# Side-chain replacements in an antibody against ribosome-binding factor A

The target is ribosome-binding factor A from an unclassified Candidatus Omnitrophota bacterium: MSLRMQKVNSELRRQLMEIIQQEVDDPNVGVLSITRVDTTNDLREAKVYFSLLDETQIARVQNILDKMNKFLRVSLGKRTHLKILPELRFIPDDTIRYSVDIYTRIEEIKKEEETRNNEHQENHQEDKQQ

The starting binder is an antibody Fv, with heavy-chain and light-chain variable domains: VH: EVQLVQSGAEVKKPGESLKISCKGSGYRFTWYWIGWVRQMPGKGLEWMGIILPDESITRYSPSFQGQVTISADKSITTAYLQWSSLKASDTAMYYCARSSGPYYDPFGHWGQGTLVTVSS VL: DIVMTQTPLSSPVTLGQPASISCRSSQSLLDSNGDTFLYWLQQRPGQPPRLLIYEASNRASGVPDRFSGSGAGTDFTLKISRVEAEDVGVYYCMQNIQLPLTFGGGTKVEIK

Computed backbone of the complex, before any changes:
Amino acid sequence: MSLRMQKVNSELRRQLMEIIQQEVDDPNVGVLSITRVDTTNDLREAKVYFSLLDETQIARVQNILDKMNKFLRVSLGKRTHLKILPELRFIPDDTIRYSVDIYTRIEEIKKEEETRNNEHQENHQEDKQQ
Amino acid sequence: EVQLVQSGAEVKKPGESLKISCKGSGYRFTWYWIGWVRQMPGKGLEWMGIILPDESITRYSPSFQGQVTISADKSITTAYLQWSSLKASDTAMYYCARSSGPYYDPFGHWGQGTLVTVSS
Amino acid sequence: DIVMTQTPLSSPVTLGQPASISCRSSQSLLDSNGDTFLYWLQQRPGQPPRLLIYEASNRASGVPDRFSGSGAGTDFTLKISRVEAEDVGVYYCMQNIQLPLTFGGGTKVEIK
């Protein structure tokens, strides 16, 4: 990836985060993070990766971002020096979800060890790996 | 024109594996979420999960987590629903559906369905 | 999970008469931006579902104007002003505000 494209991606990430924080009045969008932007060399398309703390809200947040797509592109045009504005495509960032799943499993193992030490109660795990 | 064409009906025995398909055409396959919906005989609709084919990002309903695998092959514009070991209770009609895109109609396009029958 | 409750379970109607279907969600489907994440599907006998109404009140492409949706928050209604033979089938409401996506139990519209 060229230095120019690294700068484009970083600028788009920062600007999109600011625009979304300023323009969206939704509690679940308030915890939204733009984690990465991958723009094509011809500047026609940009993948915009986002993360949420609450995975149940992915559908709603996806819908909001897609409805705002044109507005976000226009707002980027007012804030950036790009002569060609890429079409935006919002994608959930699975890297963060994978990390949370690992930490969740570690905590389950720790609880199992504590329960075994303290009490003989049922220890069925309802949620396991996918 | 957007089309979702599913694989043909299946008759299986308990314990067998199965992979059914949903081939998308007439659009940029990697840009849209594909969902899978189950309809048991005489019953309503149940959301099973969705996939974004470009990144193979999946989200499952808790009821189906660990029970099925959703996948996609971008090179042939096809999404899949897969069981490693079928049960008689998996007898149902299975639909794939595509999201409507940048201005939303979720599940605006549906496949014709794949009937899966699991009996001894 | 958001529970979607439909009434009636079955709606036998005389051809050319109106039909009305109710859907209630266990949580509000209205977000802070004023969007309502309620959808209606139609499933004719032997056919896949099709999208009928999006965002509570907007008809999908190709849907006749005898279909109308209304409601806000948790209470929604689908109306067919004059039922035609091709309207026989099962109608489902669906929410798309949070995962898992959930459907109502369905309402069967039939000609008596």
């Amino acid at each position: 990836m060229s230095l120019r494209m690294q700068k484009v991606n970083s600028e788009l990430r920062r600007q999109l985060m600011e625009i979304i924080q300023q323009e969206v009045d939704d509690p679940n969008v308030g915890v939204l993070s733009i984690t990465r932007v991958d723009t094509t060399n011809d500047l026609r398309e940009a993948k915009v990766y986002f993360s949420l703390l609450d995975e149940t809200q992915i559908a709603r947040v996806q819908n909001i971002l897609d409805k705002m797509n044109k507005f976000l592109r226009v707002s980027l045009g007012k804030r950036t020096h790009l002569k060609i504005l890429p079409e935006l495509r919002f994608i959930p960032d699975d890297t963060i979800r994978y990390s949370v799943d690992i930490y969740t499993r570690i905590e389950e193992i720790k609880k199992e060890e504590e329960t075994r030490n303290n009490e003989h109660q049922e220890n069925h795990q309802e949620d396991k790996q996918q | 024109e957007v089309q979702l064409v599913q694989s043909g009906a299946e008759v299986k025995k308990p314990g067998e594996s199965l992979k059914i398909s949903c081939k998308g055409s007439g659009y940029r396959f990697t840009w849209y979420w594909i969902g899978w919906v189950r309809q048991m005989p005489g019953k309503g609709l149940e959301w099973m999960g969705i996939i974004l084919p470009d990144e193979s990002i999946t989200r499952y309903s808790p009821s189906f987590q660990g029970q099925v695998t959703i996948s996609a092959d971008k090179s042939i514009t096809t999404a899949y629903l897969q069981w490693s070991s079928l049960k008689a209770s998996d007898t149902a009609m299975y639909y794939c559906a595509r999201s409507s895109g940048p201005y939303y109609d979720p599940f605006g396009h549906w496949g014709q369905g794949t009937l899966v029958t699991v009996s001894s | 999970d958001i529970v979607m409750t439909q009434t009636p379970l079955s709606s036998p109607v005389t051809l050319g008469q109106p039909a009305s279907i109710s859907c209630r969600s266990s949580q509000s489907l209205l977000d802070s931006n004023g969007d309502t994440f309620l959808y209606w599907l139609q499933q004719r006998p032997g056919q896949p579902p099709r999208l009928l109404i999006y965002e509570a009140s907007n008809r999908a492409s190709g849907v006749p104007d005898r279909f109308s949706g209304s409601g806000a928050g948790t209470d929604f209604t689908l109306k067919i002003s004059r039922v035609e033979a091709e309207d026989v089938g099962v109608y489902y409401c669906m929410q798309n505000i949070q995962l898992p996506l959930t459907f109502g139990g369905g309402t069967k519209v039939e000609i008596k």

The heavy chain initially covers target strand residues Lys47, Tyr49, Arg89, Ile91 and Pro92, with its own Asp54 and Glu55 facing the positive charges. The light chain meets the target helix bearing Arg60, Asn63 and Lys67, along with loop residues Asp26, Thr56 and Gln57. Numbering is sequential along each chain and follows no antibody convention.

All structures and effects described here are predictions from a structural model, plausible but untested by experiment. Each trial is built on and compared with the best design so far, called the reference.

## Trial 1: light-chain Gln98 to His and Leu99 to Arg

The predicted effect is negative, and the starting design remains the reference. There, light-chain Gln98 hydrogen-bonds to target Gln57, while the Leu99 backbone bonds to that of target Thr56. The variant cannot be placed reliably, so neither replacement can be singled out.

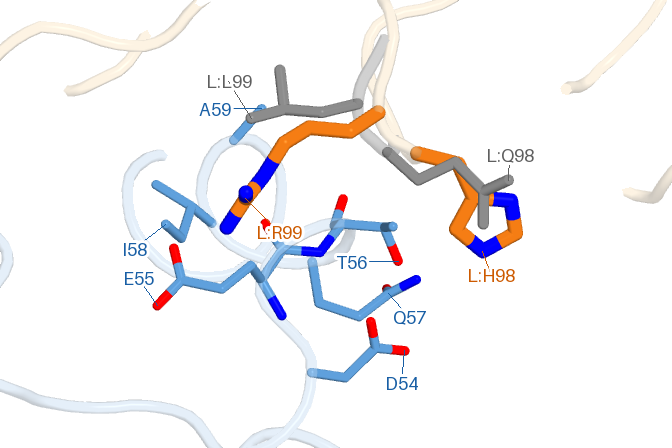
Light-chain Gln98 to His and Leu99 to Arg are overlaid on the earlier pose, with old side chains gray, new ones orange and target residues, including Thr56 and Gln57, blue. Each close-up shows one of several predicted models, with close polar atoms joined by dashes; the text goes by what most predictions agree on, which may be fewer bonds.

## Trial 2: heavy-chain Pro102 to Ser

Serine comes out ahead in the prediction and is carried forward. The proline only grazes target Asp66, and serine makes no lasting contact, so contacts do not explain the gain. Removing proline's backbone constraint may let this loop, CDR-H3, settle more comfortably.

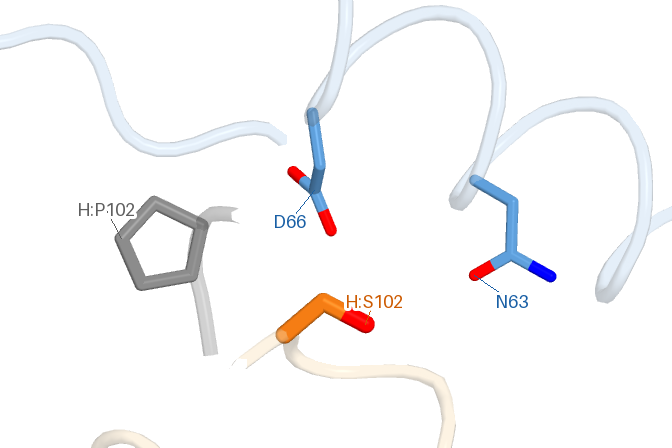
Heavy-chain Pro102 to Ser is shown with target Asn63 and Asp66.

## Trial 3: heavy-chain Glu55 to Asp and Tyr104 to Gly

This pair falls far behind in the prediction and is dropped. In the reference, heavy-chain Glu55 forms a salt bridge with target Lys47 and a hydrogen bond with Tyr49, while heavy-chain Tyr104 lies against target Ile58, Ala59, Gln62 and Asn63. The variant has no dependable pose. Aspartate shortens the acid's reach and glycine removes the ring entirely, so either could be costly.

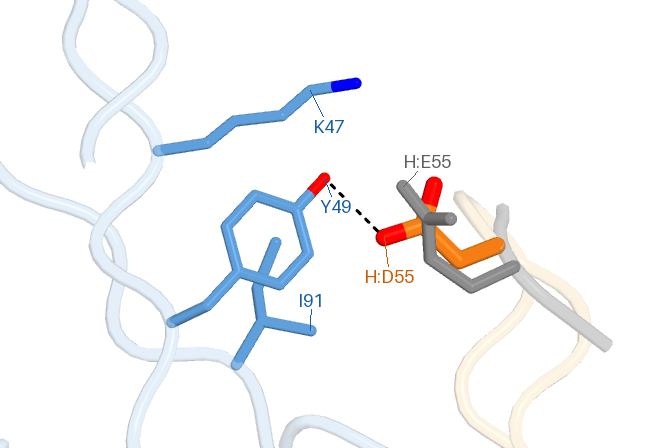
Heavy-chain Glu55 to Asp is shown with target Lys47, Tyr49 and Ile91.

## Trial 4: heavy-chain Trp33 to Asn and light-chain Gln98 to Tyr

The predicted effect is strongly negative, so the reference stands. Heavy-chain Trp33 rests on target Pro92, and light-chain Gln98 hydrogen-bonds to target Gln57. Aromatic faces suit proline rings, and asparagine offers no comparable surface. That is one plausible cause, but the variant's placement is uncertain and the tyrosine may also contribute.

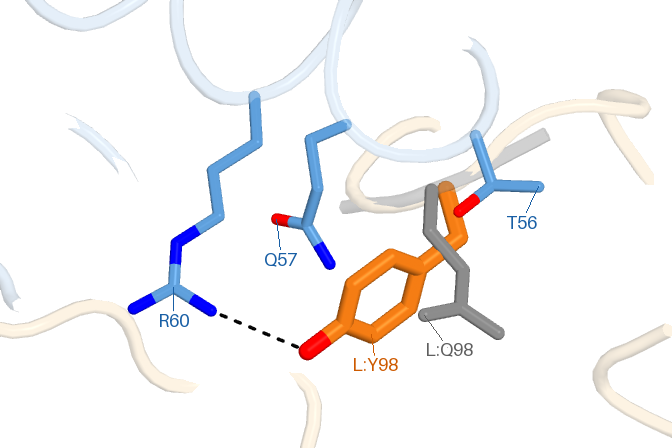
Light-chain Gln98 to Tyr appears with target Thr56, Gln57 and Arg60.

## Trial 5: light-chain Asn33 to Asp

Aspartate comes out behind in the prediction and is not kept. The asparagine only brushes target Ile64, and the variant gives no trustworthy pose. Since the side chains are similar in shape, charge is the likelier cause: this light-chain loop already carries Asp31 and Asp35 and lies near target Asp26.

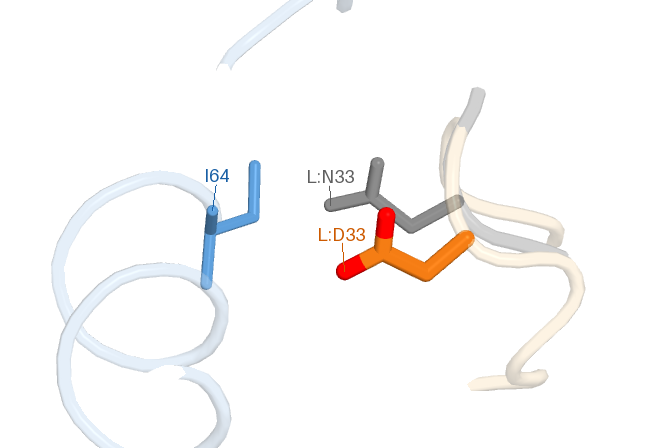
Light-chain Asn33 to Asp is shown beside target Ile64.

## Trial 6: light-chain Leu101 to Phe

The predicted effect is positive, and this design becomes the reference. Leucine hardly reaches target Ala59, whereas phenylalanine packs against it, and heavy-chain Tyr103 now meets the same alanine. The larger ring probably fills spare room around the small methyl group.

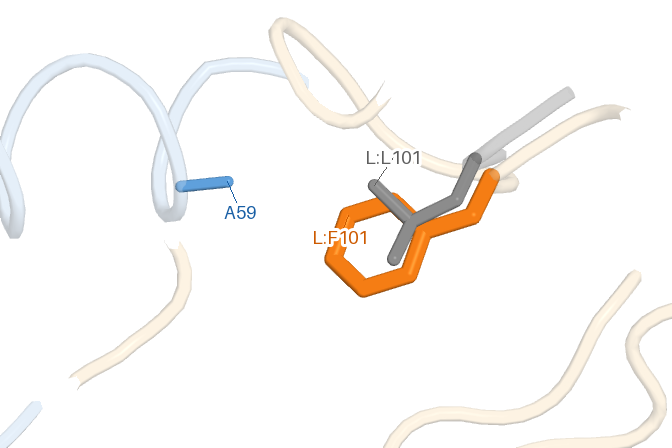
Light-chain Leu101 to Phe is shown beside target Ala59.

## Trial 7: light-chain Asn33 to Asp

On the updated reference, this replacement again has a negative predicted effect and is discarded. Asparagine's faint touch on target Ile64 gives way to no stable contact, and light-chain Leu99 loses its packing against target Thr56. A setback in both backgrounds strengthens the inference that extra negative charge is unwelcome here.

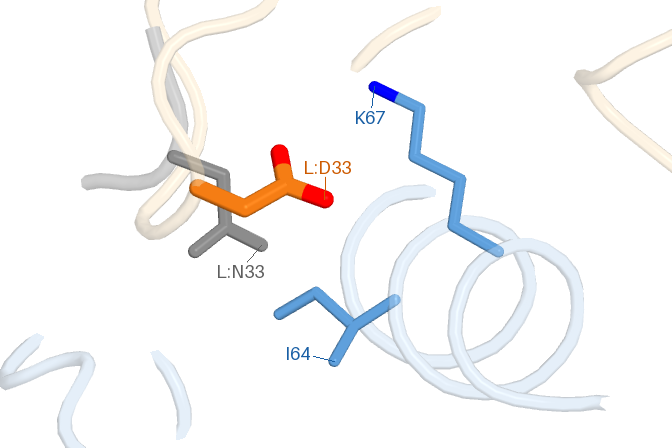
Light-chain Asn33 to Asp appears with target Ile64 and Lys67.

## Trial 8: light-chain Asp31 to Tyr and Gln98 to Tyr

The variant comes out far behind in the prediction and is set aside. Where Asp31 only skims the surface, Tyr31 hydrogen-bonds to target Asp26 and packs against it, Arg60 and Ile64. Tyr98 also leans on target Arg60, but gives up glutamine's contacts with Thr56 and Gln57. Light-chain Ser32 and Leu99 lose their packing on target Asp26 and Thr56, respectively. The rings seem to win contacts at the expense of a better existing fit.

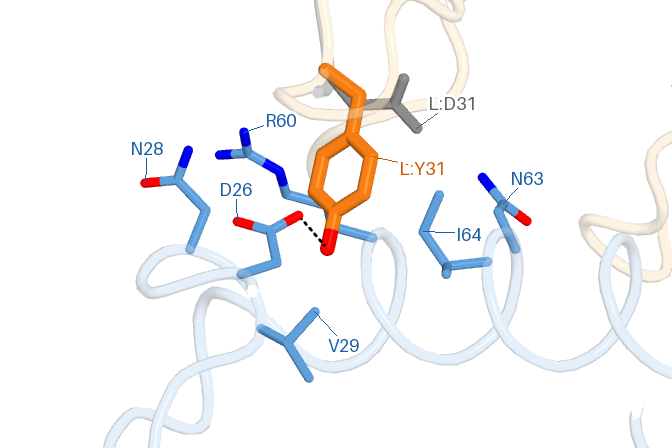
Light-chain Asp31 to Tyr is shown with target residues including Asp26, Arg60 and Ile64.

## Trial 9: heavy-chain Tyr104 to Ser and light-chain Phe101 to Leu

The predicted effect is sharply negative, and both rings stay. In the reference, Tyr104 contacts target Asn63 and Phe101 contacts target Ala59, but the variant cannot be positioned with confidence. Restoring leucine undoes the gain of trial 6, and the size of this drop suggests that losing the tyrosine matters too.

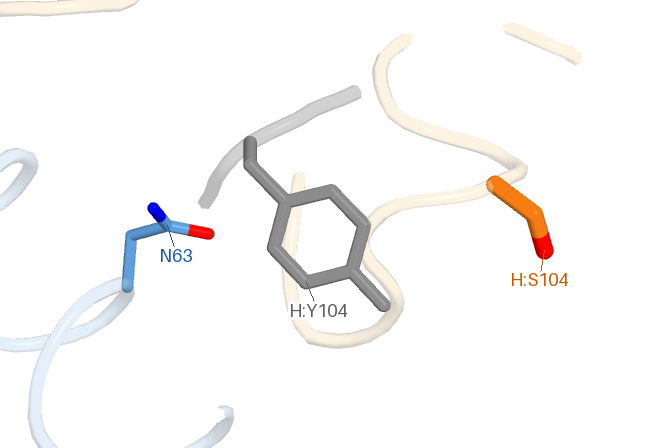
Heavy-chain Tyr104 to Ser is overlaid on the earlier pose beside target Asn63.

## Trial 10: heavy-chain Trp31 to Asp and Arg59 to Asp

The prediction puts this pair far behind, leaving the reference unchanged. Heavy-chain Trp31 lies on target Arg89, and heavy-chain Arg59 forms salt bridges with target Glu55 and Asp94. An aspartate facing those acids would be expected to repel them. With a second replacement present and no reliable pose, that remains an inference.

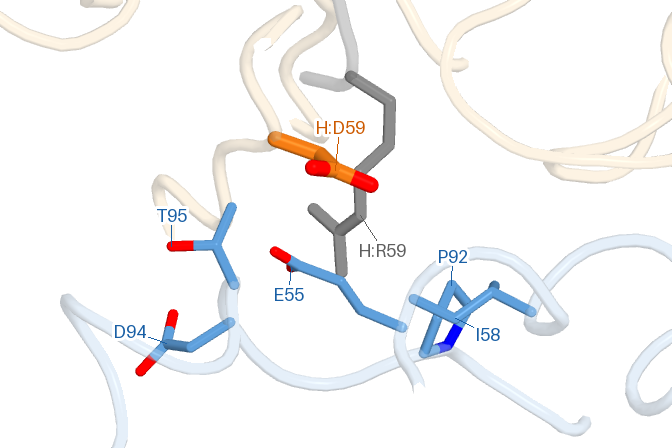
Heavy-chain Arg59 to Asp appears with target residues including Glu55, Ile58 and Asp94.

## Trial 11: heavy-chain Trp31 to Gln and light-chain Phe37 to Tyr

Together these have a positive predicted effect, and both enter the reference. Each retains its predecessor's packing partner, target Arg89 for Gln31 and target Asn63 for Tyr37. Elsewhere, light-chain Leu99 gains contact with target Ile58, while heavy-chain Tyr103 leaves target Ala59. More polar side chains may suit these polar partners, though the contacts do not show which replacement helps.

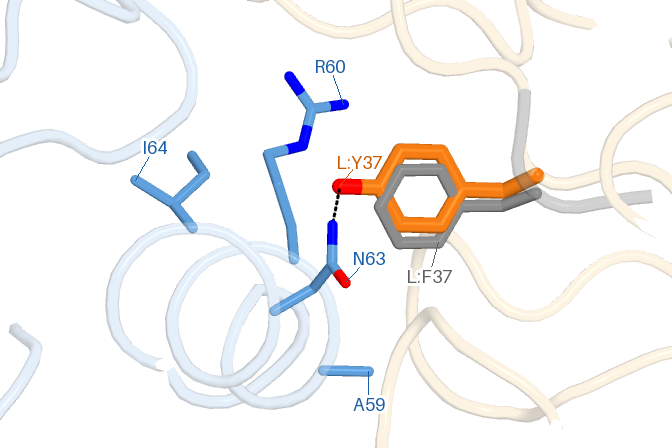
Light-chain Phe37 to Tyr is shown with target Ala59, Arg60, Asn63 and Ile64.

## Trial 12: heavy-chain Glu55 to Asp and light-chain Ser32 to Tyr

This design lands far behind in the prediction and is dropped. Heavy-chain Asp55 keeps the bonds to target Lys47 and Tyr49 but no longer reaches Ile91. Light-chain Tyr32 exchanges serine's hydrogen bonds with target Asp26 for one to the Glu23 backbone, and spreads over Val24, Asp25, Asp26 and Ile64. Light-chain Leu99 also loses target Ile58. The shorter acid, the bulkier loop residue or both could be responsible.

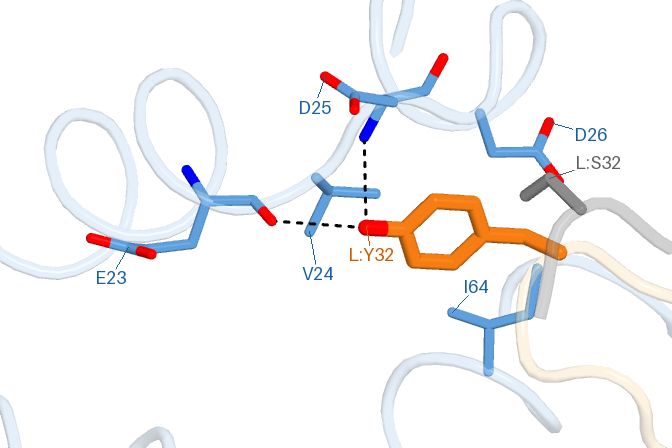
Light-chain Ser32 to Tyr appears with target Glu23 through Asp26 and Ile64.

## Trial 13: light-chain Asn33 to Phe

The predicted effect is about neutral, so asparagine stays. Phenylalanine turns a marginal touch on target Ile64 into packing against Ile64, Lys67 and Met68. Target Lys67 also gains a salt bridge with light-chain Asp31 and a hydrogen bond with light-chain Tyr37. These additions bring no clear advantage, for reasons the contacts do not reveal.

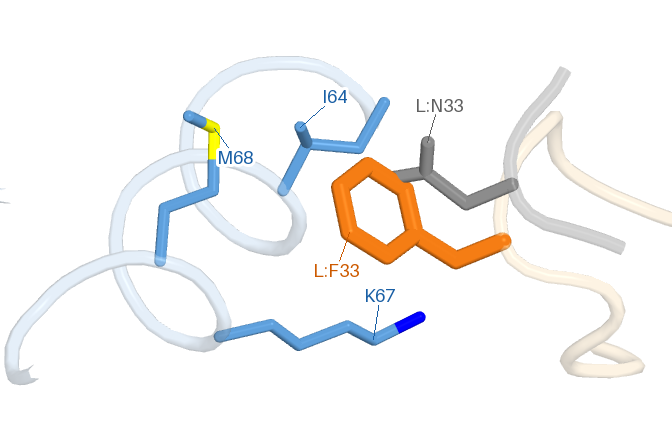
Light-chain Asn33 to Phe is shown with target Ile64, Lys67 and Met68.

## Trial 14: heavy-chain Ser99 to Thr and Tyr103 to Leu

The pair comes out ahead in the prediction and is carried forward. Neither serine nor threonine at position 99 holds a target contact. Tyr103 lies against target Asn63 and Lys67, whereas Leu103 sits on Ile58 and Ala59, a natural match for an aliphatic side chain.

Heavy-chain Tyr104 gains packing on target Gln62 and Asn63, and heavy-chain Arg59 on target Ile58. In exchange, heavy-chain Arg28, Thr30 and Leu52 lose their respective contacts with target Glu45, Arg89 and Ile91. A better fit on the helix may outweigh those losses, although threonine could also help by shaping the loop.

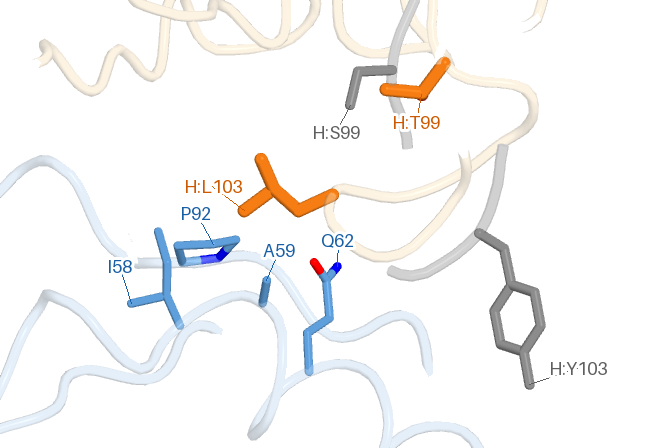
Heavy-chain Ser99 to Thr and Tyr103 to Leu are shown with target Ile58, Ala59, Gln62 and Pro92, with the old binder laid onto the new pose.

## Trial 15: heavy-chain Ile57 to Tyr and light-chain Asn33 to Trp

The variant comes out roughly level in the prediction and is not adopted. Heavy-chain Tyr57 trades isoleucine's contact with target Asp94 for Ile58, Pro92 and Asp93. Light-chain Trp33 covers target Ile64, Lys67 and Met68, a patch asparagine scarcely reaches. However, heavy-chain Arg59 loses its salt bridge to target Asp94 and its packing on Ile58 and Arg97, so gains and losses may cancel.

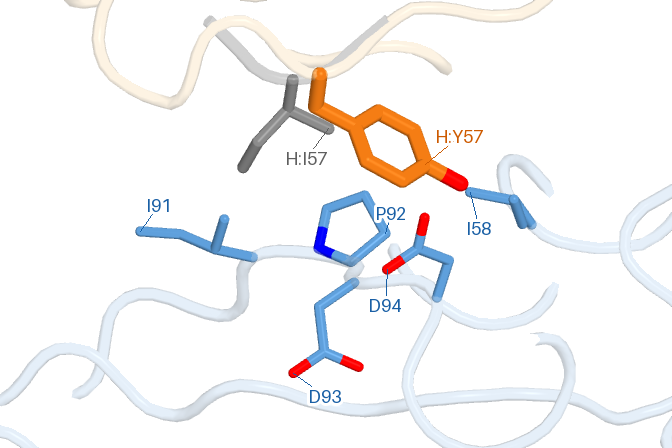
Heavy-chain Ile57 to Tyr appears with target Ile58 and Ile91 through Asp94.

## The resulting design and what the target wants

The best design overall is that of trial 14, far ahead of the start in the prediction: VH: EVQLVQSGAEVKKPGESLKISCKGSGYRFTQYWIGWVRQMPGKGLEWMGIILPDESITRYSPSFQGQVTISADKSITTAYLQWSSLKASDTAMYYCARTSGSLYDPFGHWGQGTLVTVSS VL: DIVMTQTPLSSPVTLGQPASISCRSSQSLLDSNGDTYLYWLQQRPGQPPRLLIYEASNRASGVPDRFSGSGAGTDFTLKISRVEAEDVGVYYCMQNIQLPFTFGGGTKVEIK

It carries heavy-chain Trp31 to Gln, Ser99 to Thr, Pro102 to Ser and Tyr103 to Leu, plus light-chain Phe37 to Tyr and Leu101 to Phe. Its interface is modelled with confidence.

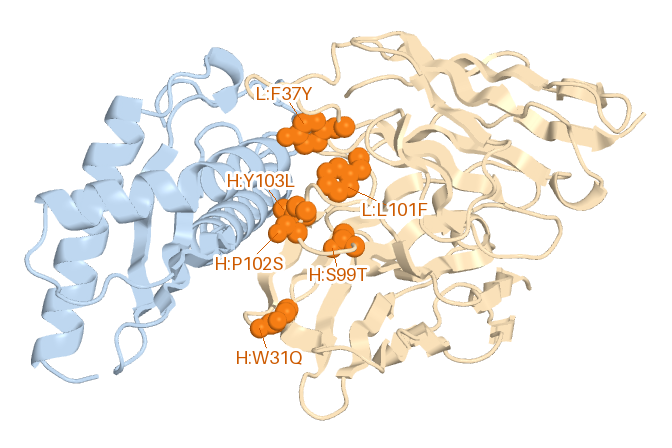
The final complex shows the target in pale blue and the binder in pale orange, with side chains that differ from the start as orange spheres.

The predictions favor nonpolar cover over target Ile58 and Ala59, supplied by heavy-chain Leu103 and light-chain Leu99 and Phe101. Further along the helix, they favor rings that can also hydrogen-bond: heavy-chain Tyr104 to target Asp66, and light-chain Tyr37 to target Asn63.

Around this center, the favored design matches charges. Heavy-chain Asp54 and Glu55 face the basic patch of target Lys47 and Arg89, heavy-chain Arg59 bridges target Glu55 and Asp94, and light-chain Asp35 pairs with target Lys67. Heavy-chain Trp33 covers target Pro92, while the polar light-chain Ser32 and Gln98 bond to target Asp26 and Gln57, respectively.

The predictions argue against aspartate at light-chain position 33. On the evidence of paired replacements only, they also disfavor shrinking heavy-chain Trp33, Glu55 or Tyr104, reversing the charge of heavy-chain Arg59, and placing tyrosine at light-chain positions 31, 32 or 98. Added bulk is favored beside target Ala59, but brings no clear predicted benefit over Ile64 and Met68.